# Nanobody side chains at a profilin surface

The target is a fungal profilin, a small actin-binding protein. The site is a stretch of β-sheet with its neighboring loops and helices, where hydrophobic side chains lie among charged and polar ones.

The structures and outcomes described here are computational predictions, plausible but not measured or verified by experiment.

Target sequence: MALQPNEIGEIVQGFDNPAGLQSNGLHIQGQKFMLLRADDRSIYGRHDAEGVICVRTKQTVLIAHYPPTVQAGEATKIVEQLADYLIGVQY

Starting nanobody (VHH): QVQLVETGGGLVQPGGSLRLSCAASGFTFSSADMGWARQVPGKGLEWVSYIRDDGNIYYQDSVKGRFTISRDNAKSTVYLQMNSLKPEDTAVYYCATIQYDRRTYDMEESWGQGTQVTVSS

Structure prediction before any mutation:
């Protein structure tokens, strides 16, 4: 999955400024996604049956795209739990 | 158990208006996010509008300015006012709620049975 530089910037800045992301919209490969969640740790987006999950750790940002064949809740749990693990080992 | 019941669909001419209602029960409505998605013939399901419990509202670009989502927490009801309807708005419209538990990371989607909207001359 290849994100445009401005899309990456919107996501990264959105953890500190969720209101800005809500105003301008979340864009993934040029597609606008419905914003389900945006706070200092987590940004979730939905387009039709597919989605994106962004979770910030101490040193990284995890970005996952899930296709329509994957349950949103399953994908979310996996990414958030991986983020918990990374935070626990200081990443 | 979560129950979502849509009403207000029907046949309308292009340029016309319809108001959809979704009566909800089986959960704490005032703290839930609510939305409308539609199944367009020959296409997959697409989100039309979404209203979070904090008041944040999403509209799909193709309906922005024509559709208005609102909620009445006292009646446990979410509405979709659809104005300036076009033939491409023809679809089955579903009411939905997405419930997220940040402690467990569980995300649950619950859906109504849908109501048909047909825009045709």
């Amino acid at each position: 999955m290849a994100l445009q530089p401005n899309e990456i910037g919107e996501i990264v800045q959105g953890f500190d400024n969720p209101a800005g992301l809500q105003s301008n919209g979340l864009h993934i490969q040029g597609q606008k996604f419905m914003l389900l969640r945006a706070d200092d740790r987590s940004i979730y987006g939905r387009h039709d049956a597919e989605g994106v999950i962004c979770v910030r750790t101490k040193q990284t940002v995890l970005i996952a795209h899930y296709p329509p064949t994957v349950q949103a809740g399953e994908a979310t749990k996996i990414v958030e739990q991986l983020a918990d693990y990374l935070i626990g080992v200081q990443y | 158990q979560v129950q979502l019941v849509e009403t207000g669909g029907g046949l309308v001419q292009p340029g016309g208006s319809l108001r959809l209602s979704c009566a909800a029960s089986g959960f704490t409505f005032s703290s839930a996010d609510m939305g409308w998605a539609r199944q367009v013939p020959g296409k997959g399901l697409e989100w039309v509008s979404y209203i979070r419990d904090d008041g944040n509202i999403y509209y799909q670009d193709s309906v922005k300015g024509r559709f208005t989502i609102s909620r009445d927490n006292a009646k446990s009801t979410v509405y979709l006012q659809m104005n300036s309807l076009k033939p491409e708005d023809t679809a089955v419209y579903y009411c939905a709620t997405i419930q997220y538990d940040r402690r467990t990371y569980d995300m649950e989607e619950s859906w109504g049975q849908g109501t048909q909207v047909t825009v045709s001359s």

Numbering runs sequentially along each chain, not by an antibody scheme. Every swap is in the binder, and each mutant is compared with the parent sequence, the best design up to that point.

## Y50F+Y58L+T104A+Y105N

What happens when three CDR tyrosines and a threonine get smaller side chains?

The calculation strongly disfavors this mutant and finds no reliable pose. In the parent sequence, binder Y50 and Y58 cover target M34, while binder Y105 lies against target K77, E80, Q81 and D84. Binder T104 only grazes the target. Lost aromatic packing is a plausible cause, but no swap is isolated.

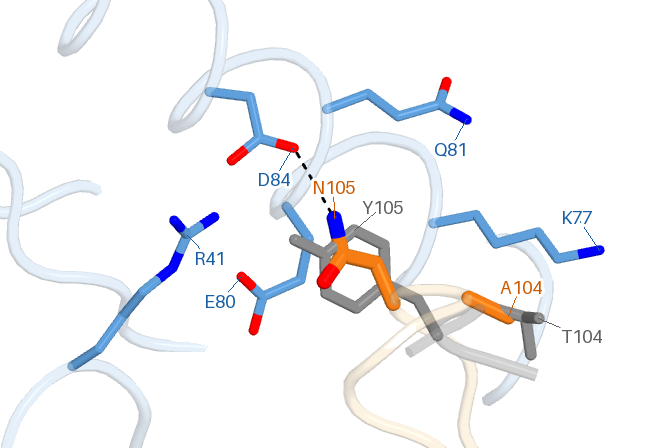
Y105N and T104A near target K77, E80, Q81 and D84, with old side chains gray, new ones orange and target residues blue. In every panel, a dashed line is a polar contact in that particular model; some don't hold up in repeat predictions, and the text doesn't count them.

## R52M+Y100N+Y105N+M107Q

How does the binder fare with three amides in CDR3 and a methionine in CDR2?

These swaps are predicted to be highly deleterious, again without a dependable pose. Binder Y100 and M107 normally pack against target Y44, and binder R52 makes only glancing contact. Amides probably replace that packing, and that of binder Y105, poorly.

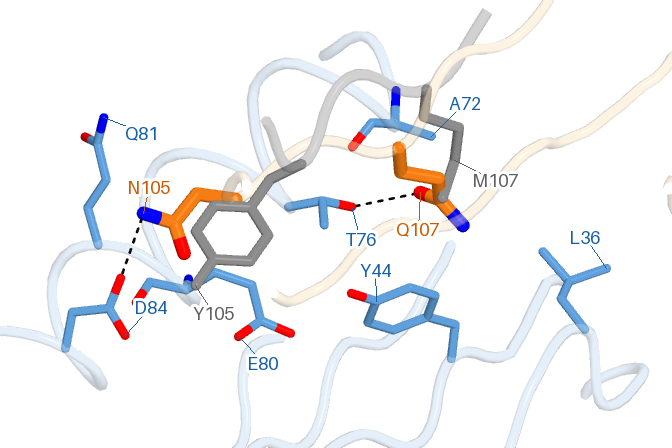
Y105N and M107Q with target Y44, T76, E80 and D84.

## I98H+Y100F+D106T+M107L

What follows from four swaps confined to CDR3?

The modelled interaction gets much stronger, and this mutant becomes the parent sequence. Binder H98 keeps the contact with target L36. Binder F100 still packs against target R37 and Y44, without the hydrogen bond. Binder T106 gives up a salt bridge to target K77, and binder L107 rests on target T76 rather than Y44.

New packing joins binder W47 to target R46, binder Y105 to target R41, and binder E109 to target A72. A better overall fit may outweigh the lost polar contacts, but no single swap can take the credit.

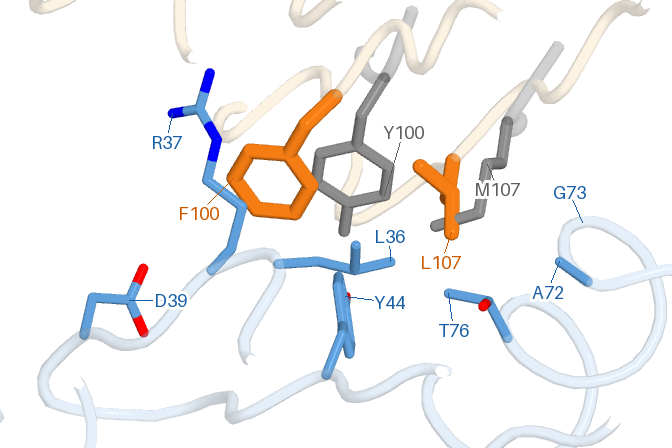
M107L and Y100F with target R37, Y44, A72 and T76.

## R52F+D54N+F100Y

What if CDR2 loses two charges while position 100 regains its hydroxyl?

The calculation favors the combination, and all three swaps are carried forward. The pose shifts. Binder F52 packs against target Q22 and L35, where arginine had only brushed the surface. Binder N54 and N56 hydrogen-bond to target Q22, and binder Y100 to target Y44. A ring flanked by amides appears to suit the uncharged patch around target Q22.

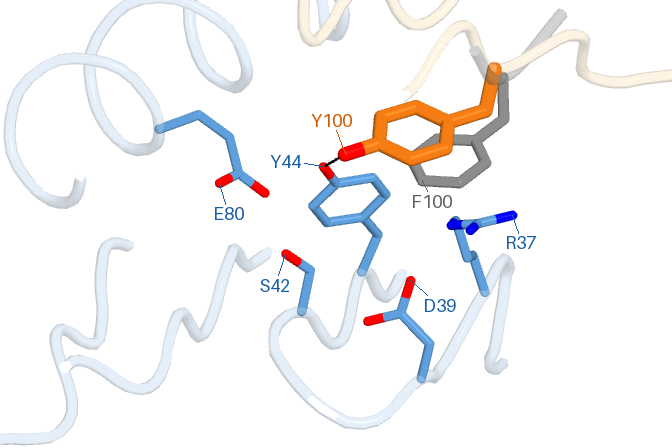
F100Y with target R37, D39, S42, Y44 and E80.

## F52N+I57T+Y100F

How do two polar swaps in CDR2 combine with phenylalanine at 100?

The mutant is far inferior by the score. Binder N52 hydrogen-bonds to the backbone of target L36 but loses the ring's packing, and the hydrogen bonds to target Q22 disappear. Binder F100 cannot bond to target Y44, and binder T57 makes no lasting contact. New salt bridges from binder D33 and D53 to target R37 evidently do not compensate.

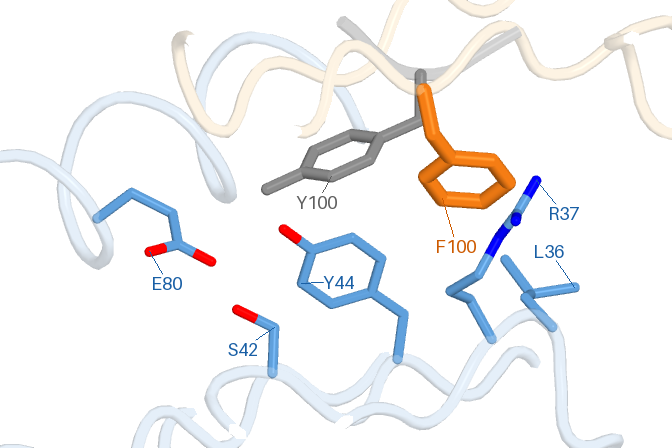
Y100F with target L36, R37, S42 and Y44.

## L107M

Does it matter whether CDR3 position 107 is branched or unbranched?

Methionine is predicted to be helpful and joins the parent sequence. It keeps leucine's packing on target A72 and T76, though not on Y44. Meanwhile, binder framework residue L45 gains contact with target D48 and A49, and binder R102 with target R37, while binder Y105 leaves target D84. The flexible chain may let the surrounding interface settle better.

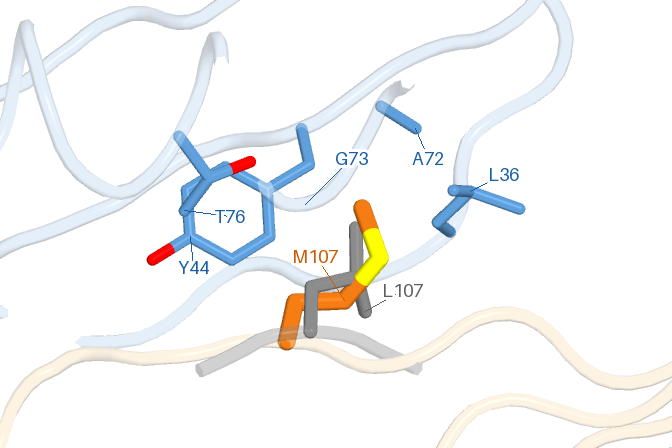
L107M with target Y44, A72, G73 and T76.

## Y100G

What is the effect of removing the side chain at CDR3 position 100?

The modelled interaction gets much weaker. Tyrosine packs against target R37 and Y44, whereas glycine scarcely reaches R37. Binder M107 picks up both contacts, but binder R102 loses its hydrogen bond to target Y44. The ring probably both fills space and supports its neighbors.

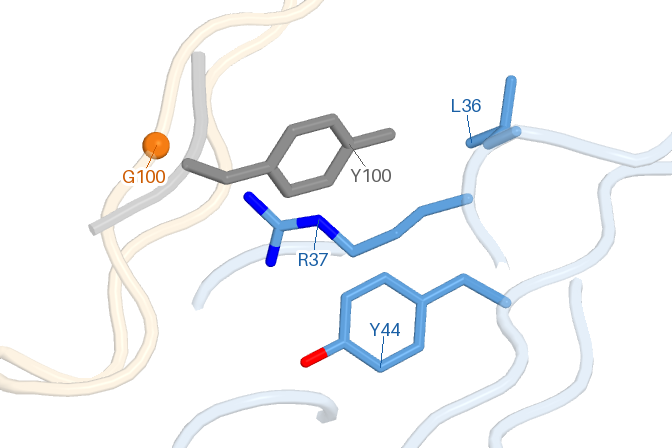
Y100G with target L36, R37 and Y44.

## Y58W

How is a larger aromatic ring received at CDR2 position 58?

The swap is predicted to be neutral, so the parent sequence keeps tyrosine. Binder W58 still covers target M34 but drops the contacts with target N24 and K32, while binder Y100 gains a hydrogen bond to the backbone of target L36. Either ring seems adequate over the methionine.

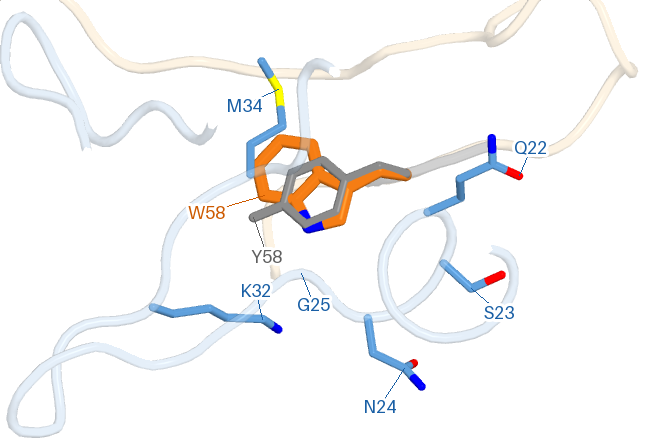
Y58W with target N24, K32 and M34.

## Y100F

What does deleting only the hydroxyl at position 100 do?

Phenylalanine is disfavored by the calculation. It retains packing on target R37 and Y44 and adds L36, but binder L45 and R102 lose packing contacts. Binder Y100 has no steady hydrogen bond in this parent sequence, so a broken bond is not a clear explanation. The earlier gain that included Y100F may have come from the accompanying swaps.

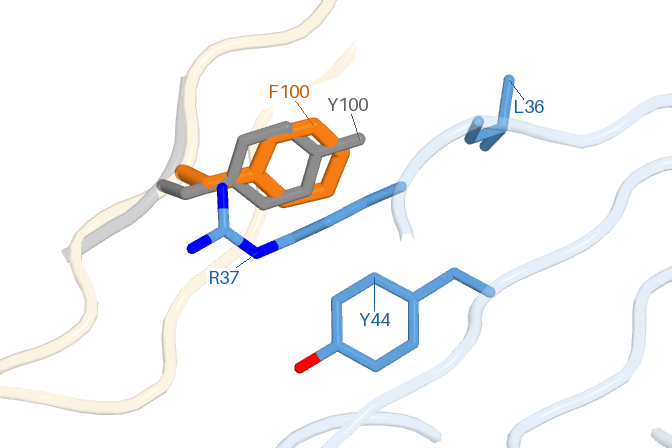
Y100F with target L36, R37 and Y44.

## F52Q+H98F+M107I

What comes of an amide at 52, a phenyl ring at 98 and a branched chain at 107?

Together they are predicted to be very harmful. Binder Q52 trades packing for a hydrogen bond to the backbone of target L36. Binder F98 touches target R46 as well as L36, and binder I107 exchanges target A72 for Y44. Losing the ring at 52 may contribute, but the blame cannot be divided.

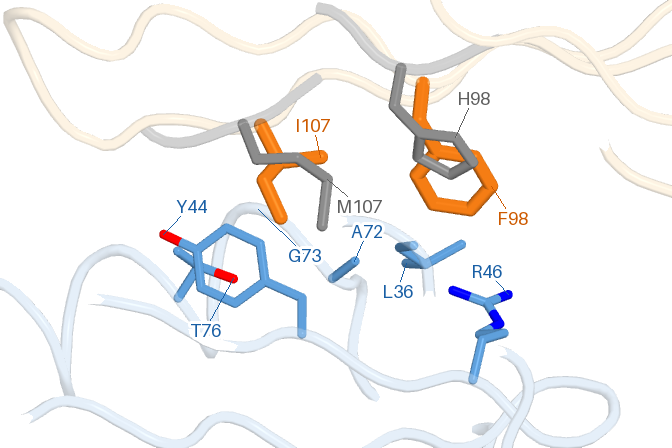
M107I and H98F with target L36, Y44, R46 and T76.

## Y50F+F52L+N54Y+E109Q

How do three CDR2 swaps fare alongside a neutralized CDR3 glutamate?

The calculation heavily disfavors them, and no trustworthy pose emerges. Binder E109 ordinarily forms a salt bridge with target R46, which glutamine cannot do. The other swaps alter the binder residues facing target Q22 and M34 through L36, so several losses could be adding up.

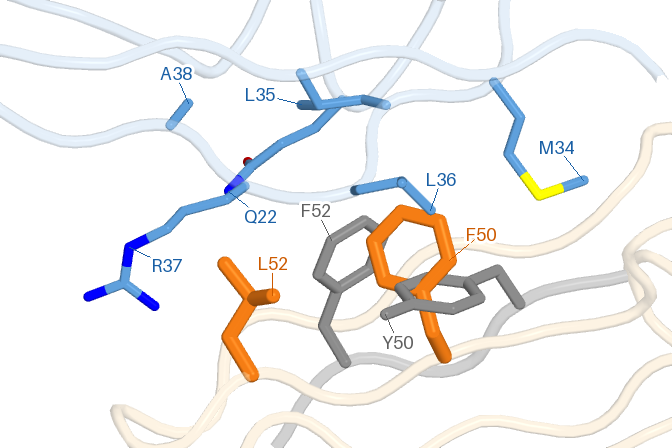
Y50F and F52L with target Q22, M34, L35 and L36.

## Y50R

What does a long, positively charged side chain do at CDR2 position 50?

Arginine is inferior by the score. It preserves packing on target M34 and L36 and adds hydrogen bonds to the backbone of target L35 and L36. However, binder R102 loses its packing on target R37 and its bond to target Y44. The cost of burying a charge on this hydrophobic patch may exceed the gain.

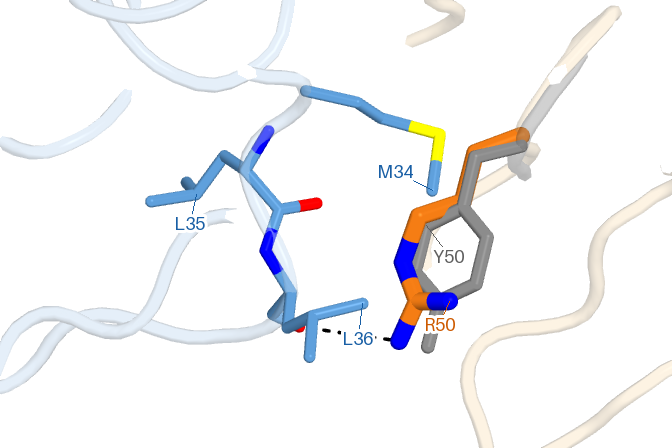
Y50R with target M34, L35 and L36.

## F52R+H98G+T106Y+E108I

What if arginine returns to 52 while CDR3 changes at three positions?

The mutant is predicted to be severely deleterious and has no reliable pose. Binder T106 and E108 have no steady target contacts to lose. The likelier costs are removing binder F52 from target Q22 and L35, and binder H98 from target L36, though the loop's shape could also change.

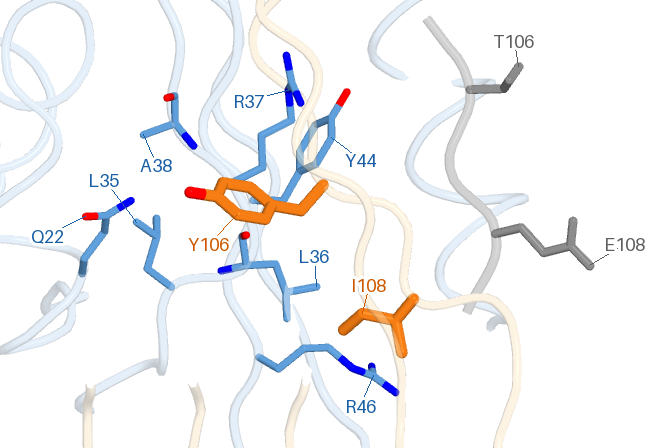
T106Y and E108I, with the mutant laid onto the parent sequence's pose, shown with target L36, R37, Y44 and R46.

## D33Y+F52Y+I57T+R102Y

What results from a new tyrosine in each CDR, plus threonine at 57?

The modelled interaction becomes far weaker. Binder Y33 gains packing on target L36, binder Y52 adds a hydrogen bond to the backbone of target L35, and binder T57 stays peripheral. Binder Y102, however, keeps only the packing on target R37. Arginine there forms salt bridges with target D39 and E80 and hydrogen bonds with target S42 and Y44. Losing that network is the likeliest cause.

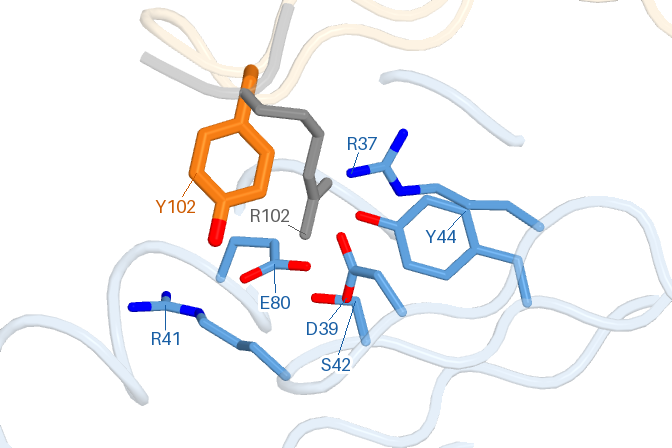
R102Y with target R37, D39, S42, Y44 and E80.

## F52Q

How does glutamine at CDR2 position 52 perform by itself?

The swap is predicted to be harmful. Packing on target Q22 and L35 gives way to a hydrogen bond with the backbone of target L36, and binder N54 releases target Q22. Binder D33 and D53 gain salt bridges to target R37, as they did alongside F52N. The ring's packing appears to be worth more than these polar contacts.

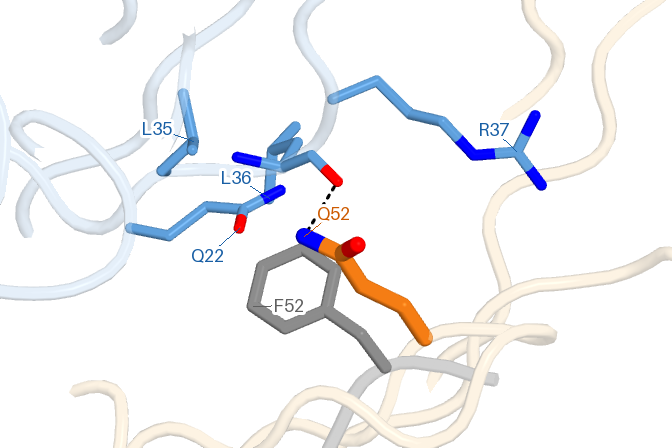
F52Q with target Q22, L35, L36 and R37.

## Y50L+Y58Q+R102S

What happens when two CDR2 rings are replaced and position 102 is shortened?

This mutant is strongly disfavored by the calculation. Binder L50 keeps target M34 but loses L36. Binder Q58 packs on target M34 and L35 and bonds to the backbone of target G25 and L35. Binder S102 makes no lasting contact, and binder E46 comes close to the like-charged target D48. The missing arginine network probably contributes, though it is not tested alone.

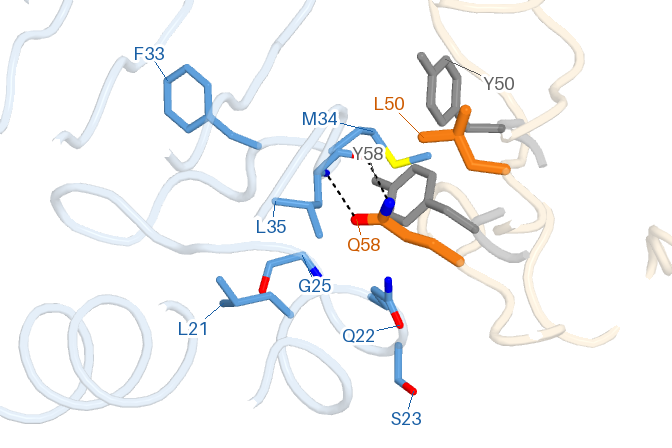
Y58Q and Y50L with target G25, M34 and L35.

## What this profilin surface asks of a binder

The best design is the L107M mutant, which is far superior to the start by the score and has a confidently modelled interface. Its net swaps are R52F+D54N+I98H+D106T.

Final sequence: QVQLVETGGGLVQPGGSLRLSCAASGFTFSSADMGWARQVPGKGLEWVSYIFDNGNIYYQDSVKGRFTISRDNAKSTVYLQMNSLKPEDTAVYYCATHQYDRRTYTMEESWGQGTQVTVSS

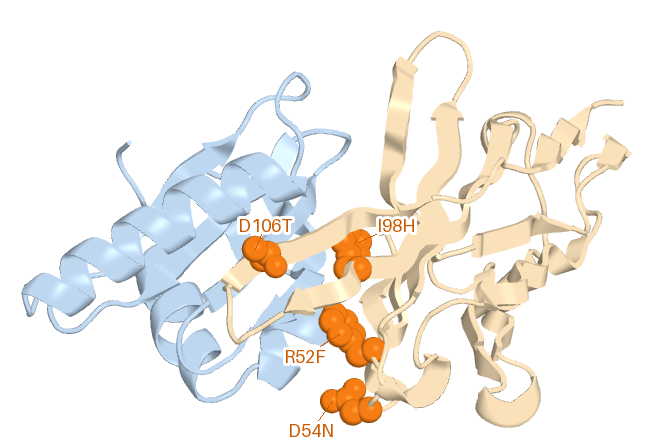
The final complex, with the target pale blue, the binder pale orange and side chains that differ from the start as orange spheres.

The predictions favor aromatic side chains over the target's M34 to L36 stretch: binder Y50, F52, and tyrosine or tryptophan at 58. Binder H98 also covers target L36, and binder N54 and N56 offer amides to target Q22, although these residues are never tested singly.

In CDR3, the predictions favor tyrosine at 100 against target R37 and Y44, and methionine over leucine at 107 against target A72 and T76. Binder R102 reaching target D39 and E80, Y105 lying on target R41 and E80, and E109 pairing with target R46 all look worth keeping, on the less direct evidence of combined swaps. Binder framework residues L45 and W47 extend the interface to target D48.

The changes predicted to weaken binding, and so to be avoided, are arginine at 50, an amide in place of the ring at 52, and glycine or phenylalanine at 100. On this surface, extra backbone hydrogen bonds or salt bridges are not expected to make up for lost aromatic packing.